Q: The target is nicotinic acid mononucleotide adenyltransferase from unclassified Flavobacteriaceae, or possibly one domain of it: MRIIILLFFFLGSLNIQANNDKKIIYEKQGEFTKVTKFHDNGIVFQTGFLKNNKLHGEWTSFNKDGSKKSRGNYVNGKKTGKWLFWNNNKLIEADFKDNKLIKTIEWSTNQIVESSEIK

The starting binder is a nanobody, numbered sequentially along its chain: EVQLVESGGGLVQPGGSLRLSCAASGVTSGFYVMGWFRQAPGKGREFVATHRRIGSSGRTNYADSVKGRFTISRDNAGNSVYLQMNSLRAEDTAVYYCLFDEDGDDDEGSEDAYWGQGTQVTVSS

Co-folded model of the target and the binder:
């Protein structure tokens, strides 16, 4: 795997931006490996951790404009617990157990904006 | 095992419309993506549009080149998706492949994705 470093930041974990033929950065941190995958425009696409070469812990994905796309947890490579999916005017909460979708709750962004409106 | 039945391709003049359909059978999950990729002559396969099903809800994704012209929708009662293609251009000419994928995120086909046989769309005057 080639790692191409365009700009180096020292803020806890290393943030390495690759904007050419390599769009995934792996960074070993003890028993975990931090993974950062990028969109073709250089914005972060997905970031999270691996443990024993399996998806583990919190993972977040982003749209090309940098807004959140999904967020949730993996245990031993399987979606587990509460997941959030953003879709324009909706937020979808989904409960997973062992990659199996158990239930969903859908929230409108209009409901969220009305409850937290300023001015 | 998932099986895909595609339909709706054809020949159309610039500015015209077509509607593609893809029906999946053998689906046992409430969480999957369906949609289309396309391949023009001499080019690689490129993303067009997908719908990620999340139980009774979902989200849509579009390539920038088709945004505003193409609309993907899902049959509420079944595991079918439709691609309404409006304002067609010569550069939309391609073989359109239906995708079904339960793995990974909703913007790329995984190694375990199911692909349709492809449907030719030709936009020519």
């Amino acid at each position: 795997m080639r790692i191409i470093i365009l700009l180096f930041f020292f803020l806890g974990s290393l943030n390495i931006q690759a904007n050419n033929d390599k769009k995934i950065i792996y960074e070993k941190q003890g028993e975990f490996t931090k993974v950062t995958k990028f969109h073709d425009n250089g914005i972060v696409f997905q970031t999270g951790f691996l443990k024993n070469n399996k998806l583990h812990g919190e993972w977040t994905s982003f749209n090309k404009d940098g807004s959140k796309k999904s967020r949730g947890n993996y245990v031993n490579g399987k979606k587990t617990g509460k997941w959030l999916f953003w879709n324009n005017n909706k937020l979808i909460e989904a409960d997973f157990k062992d990659n199996k979708l158990i239930k969903t709750i859908e929230w409108s962004t209009n409901q969220i904006v009305e409850s937290s409106e300023i001015k | 095992e998932v099986q895909l039945v595609e339909s709706g391709g054809g020949l159309v003049q610039p500015g015209g419309s077509l509607r593609l359909s893809c029906a999946a059978s053998g689906v046992t999950s409430g969480f999957y993506v369906m949609g289309w990729f396309r391949q023009a002559p001499g080019k690689g396969r490129e993303f067009v549009a997908t719908h990620r099903r999340i139980g009774s809800s979902g989200r849509t994704n579009y390539a920038d080149s088709v945004k505003g012209r193409f609309t993907i929708s899902r049959d509420n009662a079944g595991n079918s998706v439709y691609l309404q293609m409006n304002s067609l251009r010569a550069e939309d000419t391609a073989v359109y492949y239906c995708l079904f994928d339960e793995d990974g995120d909703d913007d790329e086909g995984s190694e375990d994705a199911y692909w349709g046989q492809g449907t030719q769309v030709t936009v020519s005057s």

What is the site like?

A: It lies mostly on the target's strands. Binder F31 in CDR1 and I54 in CDR2 cover a hydrophobic patch that includes target F85, I92 and F96, while acidic CDR3 residues reach target Q46 and K69. Every structure and effect here is computed, not measured.

Q: Each variant is compared with the incumbent, the best binder so far. Is Y32D a favourable mutation?

A: Binder Y32, in CDR1, has no steady contact with the target, yet the prediction is strongly unfavourable. The variant cannot be placed with confidence. Contacts don't explain this; perhaps the ring supports its own loop.

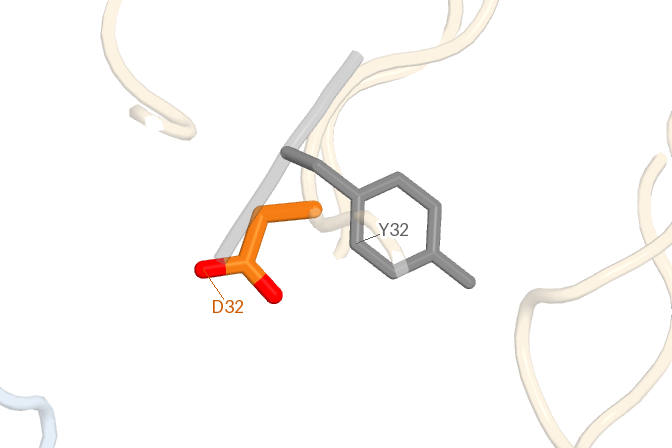
Y32D is laid onto the incumbent's pose, old side chain gray and new orange, with target residues, blue in other close-ups, too distant to draw. The close-ups each come from a single predicted structure, whose polar contacts are dashed; only those that persist from model to model count as bonds in the text.

Q: How would F31N change the interaction?

A: Binder F31 rests against target K79, F85 and F96, and the mutation is predicted to weaken binding greatly. No reliable pose emerges. A small polar amide is probably a poor substitute for a ring on this greasy surface.

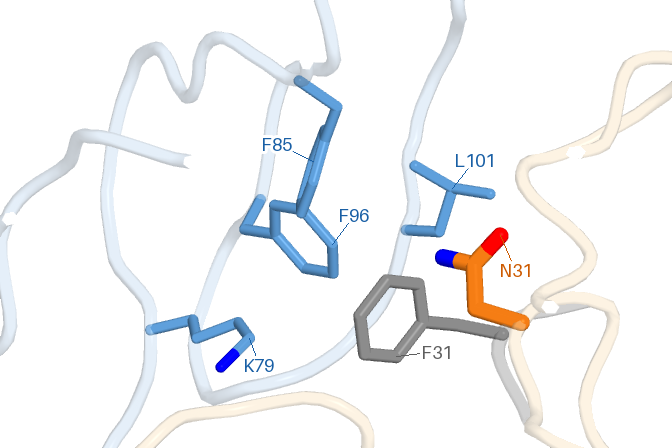
F31N is laid onto the incumbent's pose beside target K79, F85, F96 and L101.

Q: D106S with E108G, both in CDR3: keep or toss?

A: Binder D106 forms a salt bridge with target K69, and binder E108 grazes target K37. Toss; predicted binding worsens. The serine only brushes target K69, and the glycine has no steady partner. The pose shifts, and binder D105 loses its hydrogen bond to target Q46. The missing salt bridge is a plausible cause, but neither mutation is isolated.

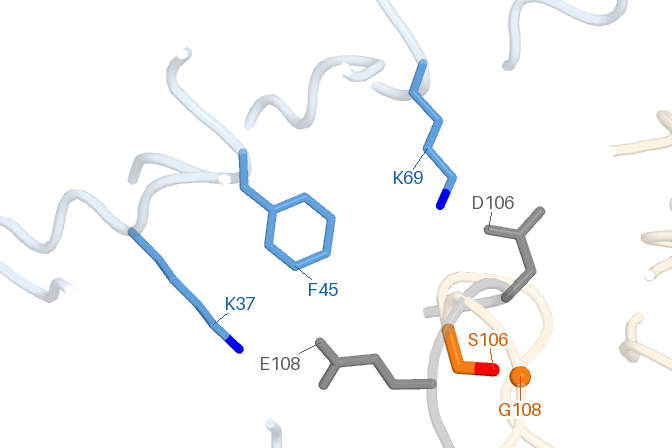
E108G and D106S appear with target K37, F45 and K69.

Q: Which way does affinity move with G30Y?

A: Binder G30, in CDR1, lightly touches target L101. Predicted affinity moves sharply downward, and the binder's placement becomes uncertain. Tyrosine may be too bulky, or the loop may need glycine's backbone freedom.

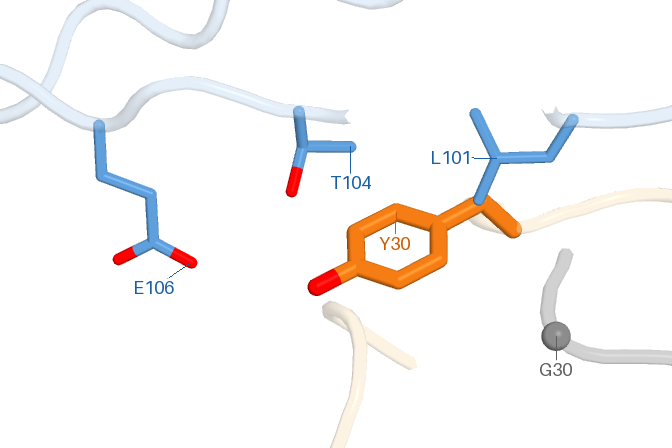
G30Y is shown near target L101, T104 and E106.

Q: Is D106P favourable, given the aspartate's salt bridge to target K69?

A: No, it is computed to be very unfavourable, with no dependable pose. Proline removes the charge and also restricts the backbone, which could distort CDR3.

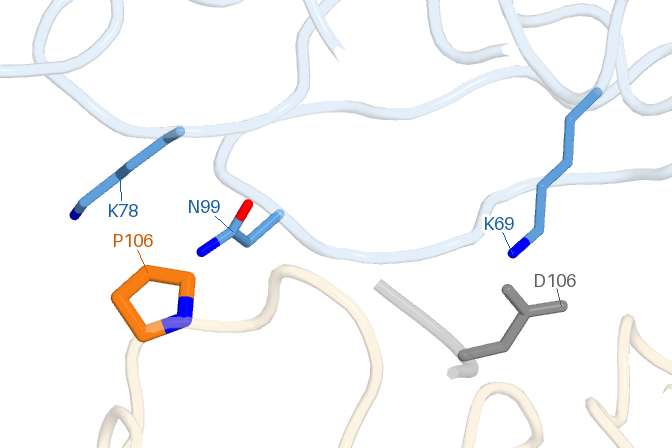
D106P is laid onto the incumbent's pose with target K69, K78 and N99.

Q: How would F31I, replacing the ring on target K79, F85 and F96, change the interaction?

A: It is expected to weaken it severely, and the variant finds no convincing position. Isoleucine is hydrophobic too, so greasiness alone seems insufficient; the ring's reach or flatness may matter.

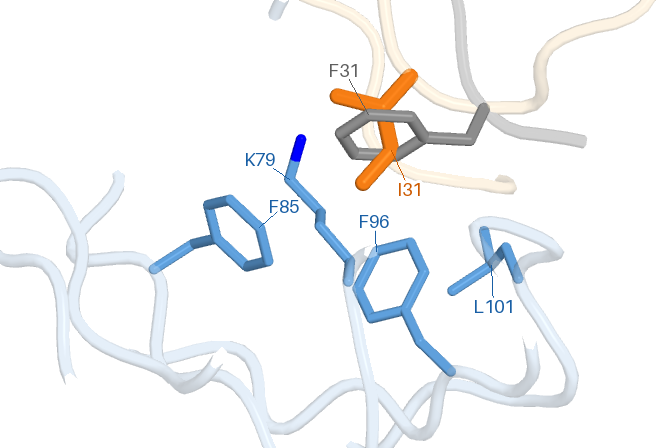
F31I appears among target K79, F85, F96 and L101.

Q: D107S: keep or toss?

A: Binder D107, in CDR3, has no stable target contact. Either; predicted binding is about the same, so the incumbent stays. Serine finds no partner either. Binder D105 trades its hydrogen bond to target Q46 for a salt bridge with target K69, while binder R59 loses its bond to target N63. Gains and losses may cancel.

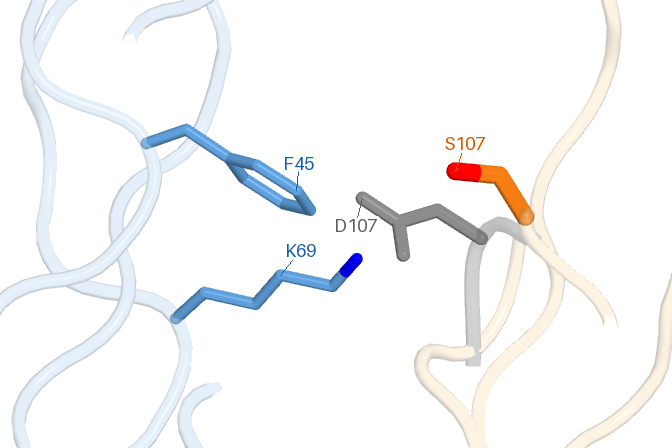
D107S is shown with target F45 and K69.

Q: Where does affinity go with S57L?

A: Binder S57, in CDR2, lies against target I92 and E106 and hydrogen-bonds to that glutamate. Predicted affinity essentially stays put, and the mutation is not adopted. Leucine touches both residues without the hydrogen bond, suggesting that the bond is dispensable or that packing compensates.

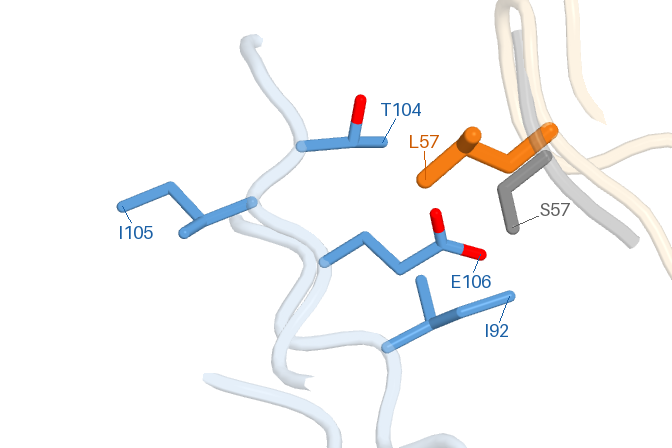
S57L appears beside target I92, T104, I105 and E106.

Q: Is G55Q a favourable change?

A: Binder G55, also in CDR2, just skims target L101 and T104. The change is modelled as highly unfavourable and leaves no trustworthy pose. There may be little room for a side chain, or the turn may need backbone angles that suit glycine.

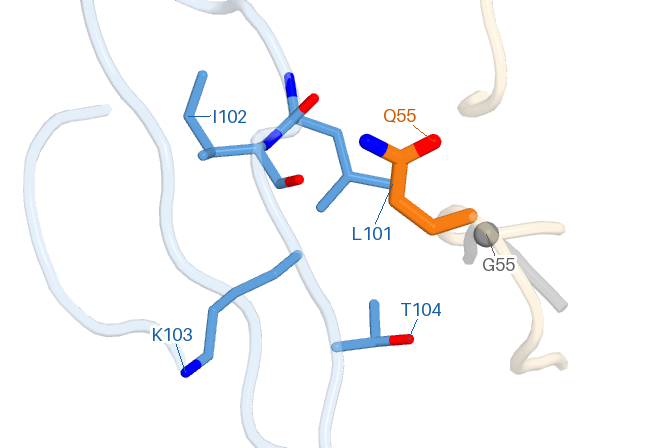
G55Q is laid onto the incumbent's pose near target L101, I102, K103 and T104.

Q: What would F31L do to the interaction, where phenylalanine meets target K79, F85 and F96?

A: It is predicted to weaken it greatly, again without a settled placement. With asparagine, isoleucine and leucine all faring badly, the likely requirement is phenylalanine's broad aromatic face.

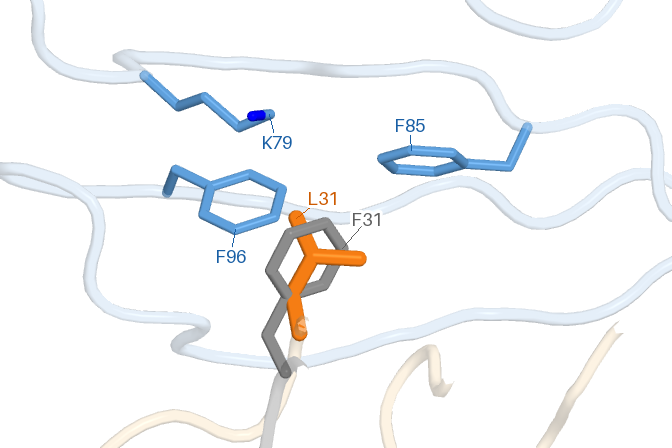
F31L is shown against target K79, F85 and F96.

Q: I54S together with E108T: keep or toss?

A: Binder I54 nestles against target F85 and I92, while binder E108 scarcely reaches target K37. Toss; computed binding is far worse, and the pose is unresolved. Serine would cover less of the hydrophobic patch, a reasonable suspect, though E108T could contribute.

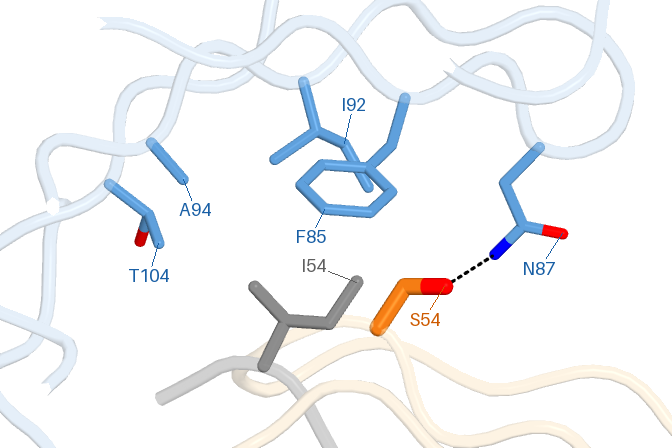
I54S appears with target F85, N87, I92, A94 and T104.

Q: Binder S57 contacts target I92 and E106, and binder D107 has no steady partner. Which direction does affinity take with S57W plus D107Q?

A: Nowhere much in the prediction, so the incumbent stands. Tryptophan retains serine's packing and a hydrogen bond to target E106, and glutamine grazes target K69. The pose shifts: binder D64 gains a salt bridge to target K64, while binder I54 leaves target I92. Binder position 57 apparently accommodates bulk without profiting from it.

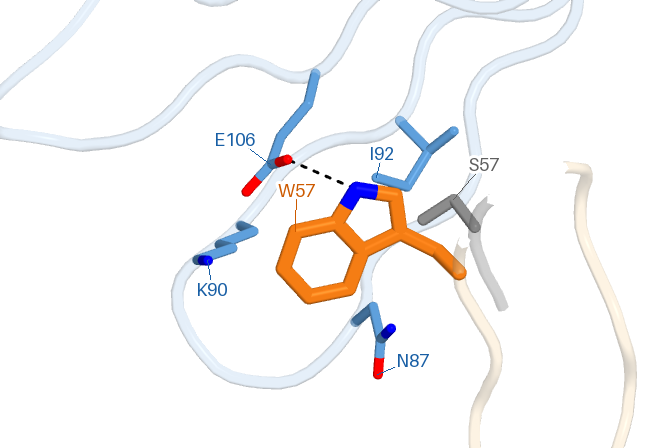
S57W is shown near target N87, K90, I92 and E106.

Q: Is D106V favourable, in place of the aspartate paired with target K69?

A: No, it is predicted to be unfavourable. Valine makes no lasting target contact, and a shifted pose brings binder R52 near the like-charged target K69. This single mutation suggests that the negative charge is useful here.

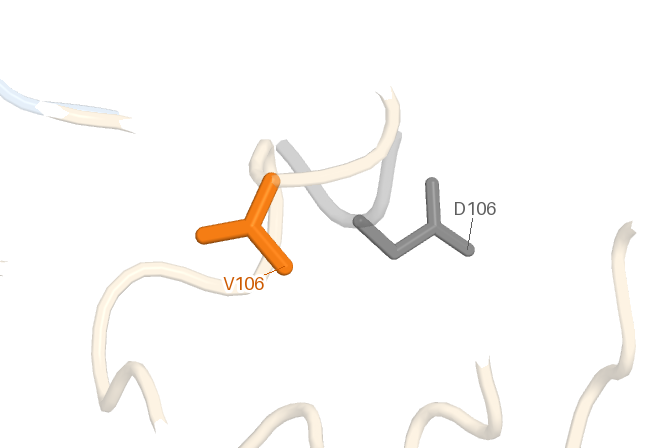
D106V is shown with the old binder laid onto the new pose and no target residue close enough to draw.

Q: How would D106E, at that same salt bridge, change the interaction?

A: It likely wouldn't, according to the prediction, and aspartate stays. Glutamate preserves the bridge to target K69. Since the variants carrying serine, proline or valine all fall behind, charge seems to matter more than exact length.

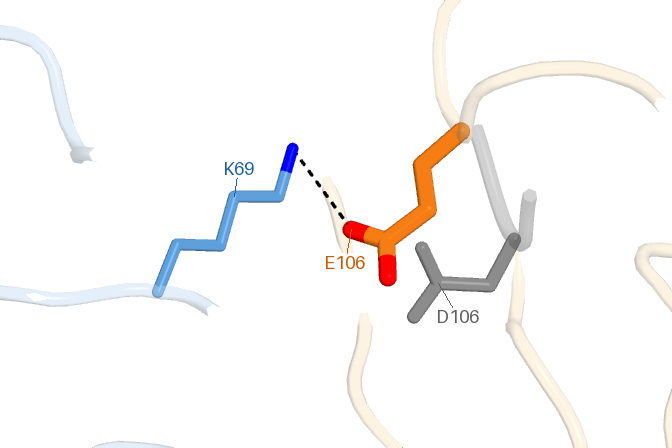
D106E appears with target K69.

Q: R59L: keep or toss?

A: Binder R59, in CDR2, lies along target K69 and N87 and hydrogen-bonds to target N63 and the backbone of target W86. Keep; predicted binding improves, making this the new incumbent. Leucine settles against target F85, W86, N87, K90 and I92, and the backbone hydrogen bond of binder G58 moves from target N87 to K90. The gain probably reflects fuller coverage of the hydrophobic patch, and perhaps removal of a positive charge beside target K69.

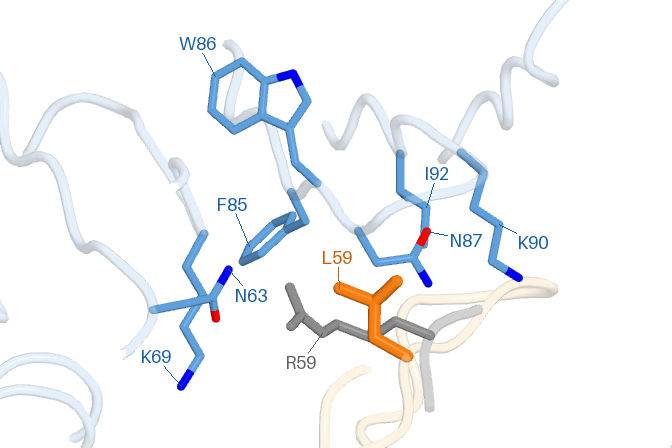
R59L is shown among target N63, K69, F85, W86, N87, K90 and I92.

Q: With R59L carried forward, which way does affinity move on adding G58A and G104L?

A: Binder G58 has that backbone bond to target K90, while binder G104, in CDR3, has no consistent contact. Predicted affinity moves upward, and both mutations join the incumbent. Alanine keeps the bond, and the new leucine reaches target F85.

The pose shifts: binder R52 gains hydrogen bonds to the backbone of target K69 and W86, and the backbone of binder T60 bonds to target N87, while binder F31 comes off target F85. Added hydrophobic packing may help, as may stiffer loops, but the credit cannot be assigned to either mutation.

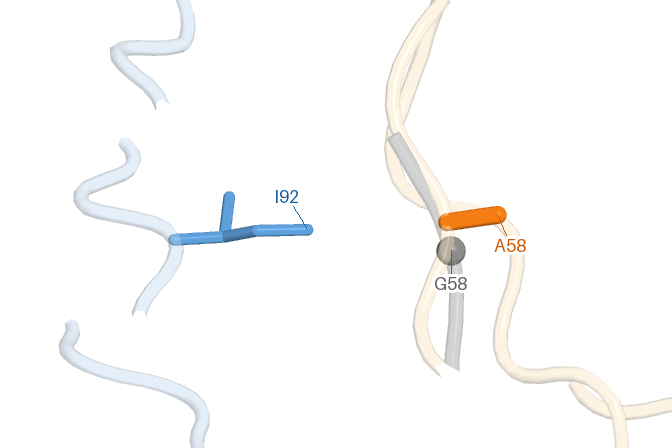
G58A appears beside target I92.

Q: Is F31H with D105I favourable on this incumbent?

A: Binder F31 now rests on target F96 and N99. Binder D105 hydrogen-bonds to target S70 and Y74 and, through its backbone, to target Q46; it also forms a salt bridge with target K79 and touches target W83. The pair is predicted to be strongly unfavourable, gives no credible pose and is dropped. Isoleucine cannot reproduce that side-chain polar network, and histidine is more polar than phenylalanine, so either or both could be responsible.

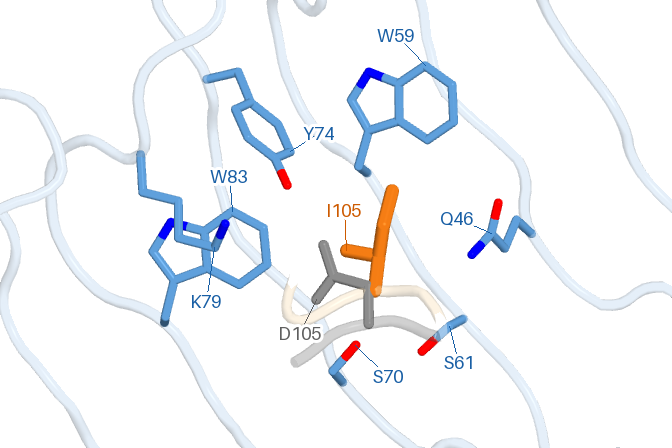
D105I is shown with target Q46, W59, S61, S70, Y74, K79 and W83.

Q: Which design comes out best overall?

A: The one carrying R59L, G58A and G104L. Its predicted binding is far better than the starting design's, although the modelled interface is only moderately confident. Its sequence is: EVQLVESGGGLVQPGGSLRLSCAASGVTSGFYVMGWFRQAPGKGREFVATHRRIGSSALTNYADSVKGRFTISRDNAGNSVYLQMNSLRAEDTAVYYCLFDEDLDDDEGSEDAYWGQGTQVTVSS

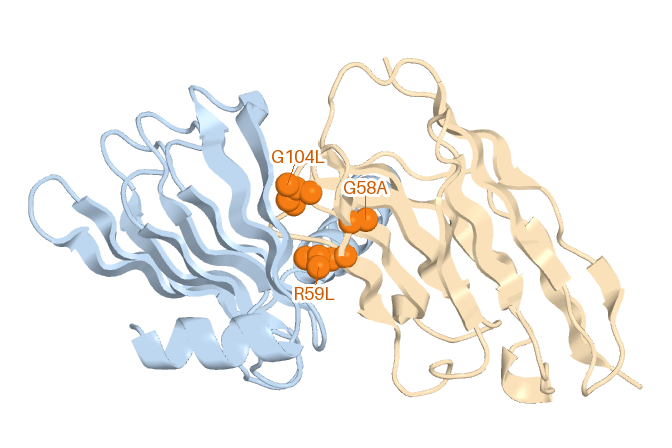
The whole final complex shows the target in pale blue and the binder in pale orange, with side chains that differ from the start as orange spheres.

Q: What does this target want from a binder?

A: The predictions favour hydrophobic cover over target F85, I92 and F96, supplied by phenylalanine at binder position 31, isoleucine at 54 and leucines at 59 and 104. Single mutations support the choices at 31 and 59; the evidence for 54 and 104 comes from paired changes.

They also favour an acidic CDR3 facing the target's lysines. In the final model, binder D105 engages target S70, Y74 and K79. An acid at binder 106 is preferred in the starting pose, but in the final one binder D107 holds the bridge to target K69 and binder D106 lies against target F45, so roles need rechecking when the pose moves. Hydrogen bonds from binder R52 and the backbones of binder A58 and T60 add support, while binder position 57 tolerates both small and large side chains.

On the binder, the predictions argue against replacing F31 with an aliphatic or small polar residue, enlarging G30 or G55, putting proline at 106, or swapping Y32 for aspartate, even though that tyrosine has no steady contact with the target.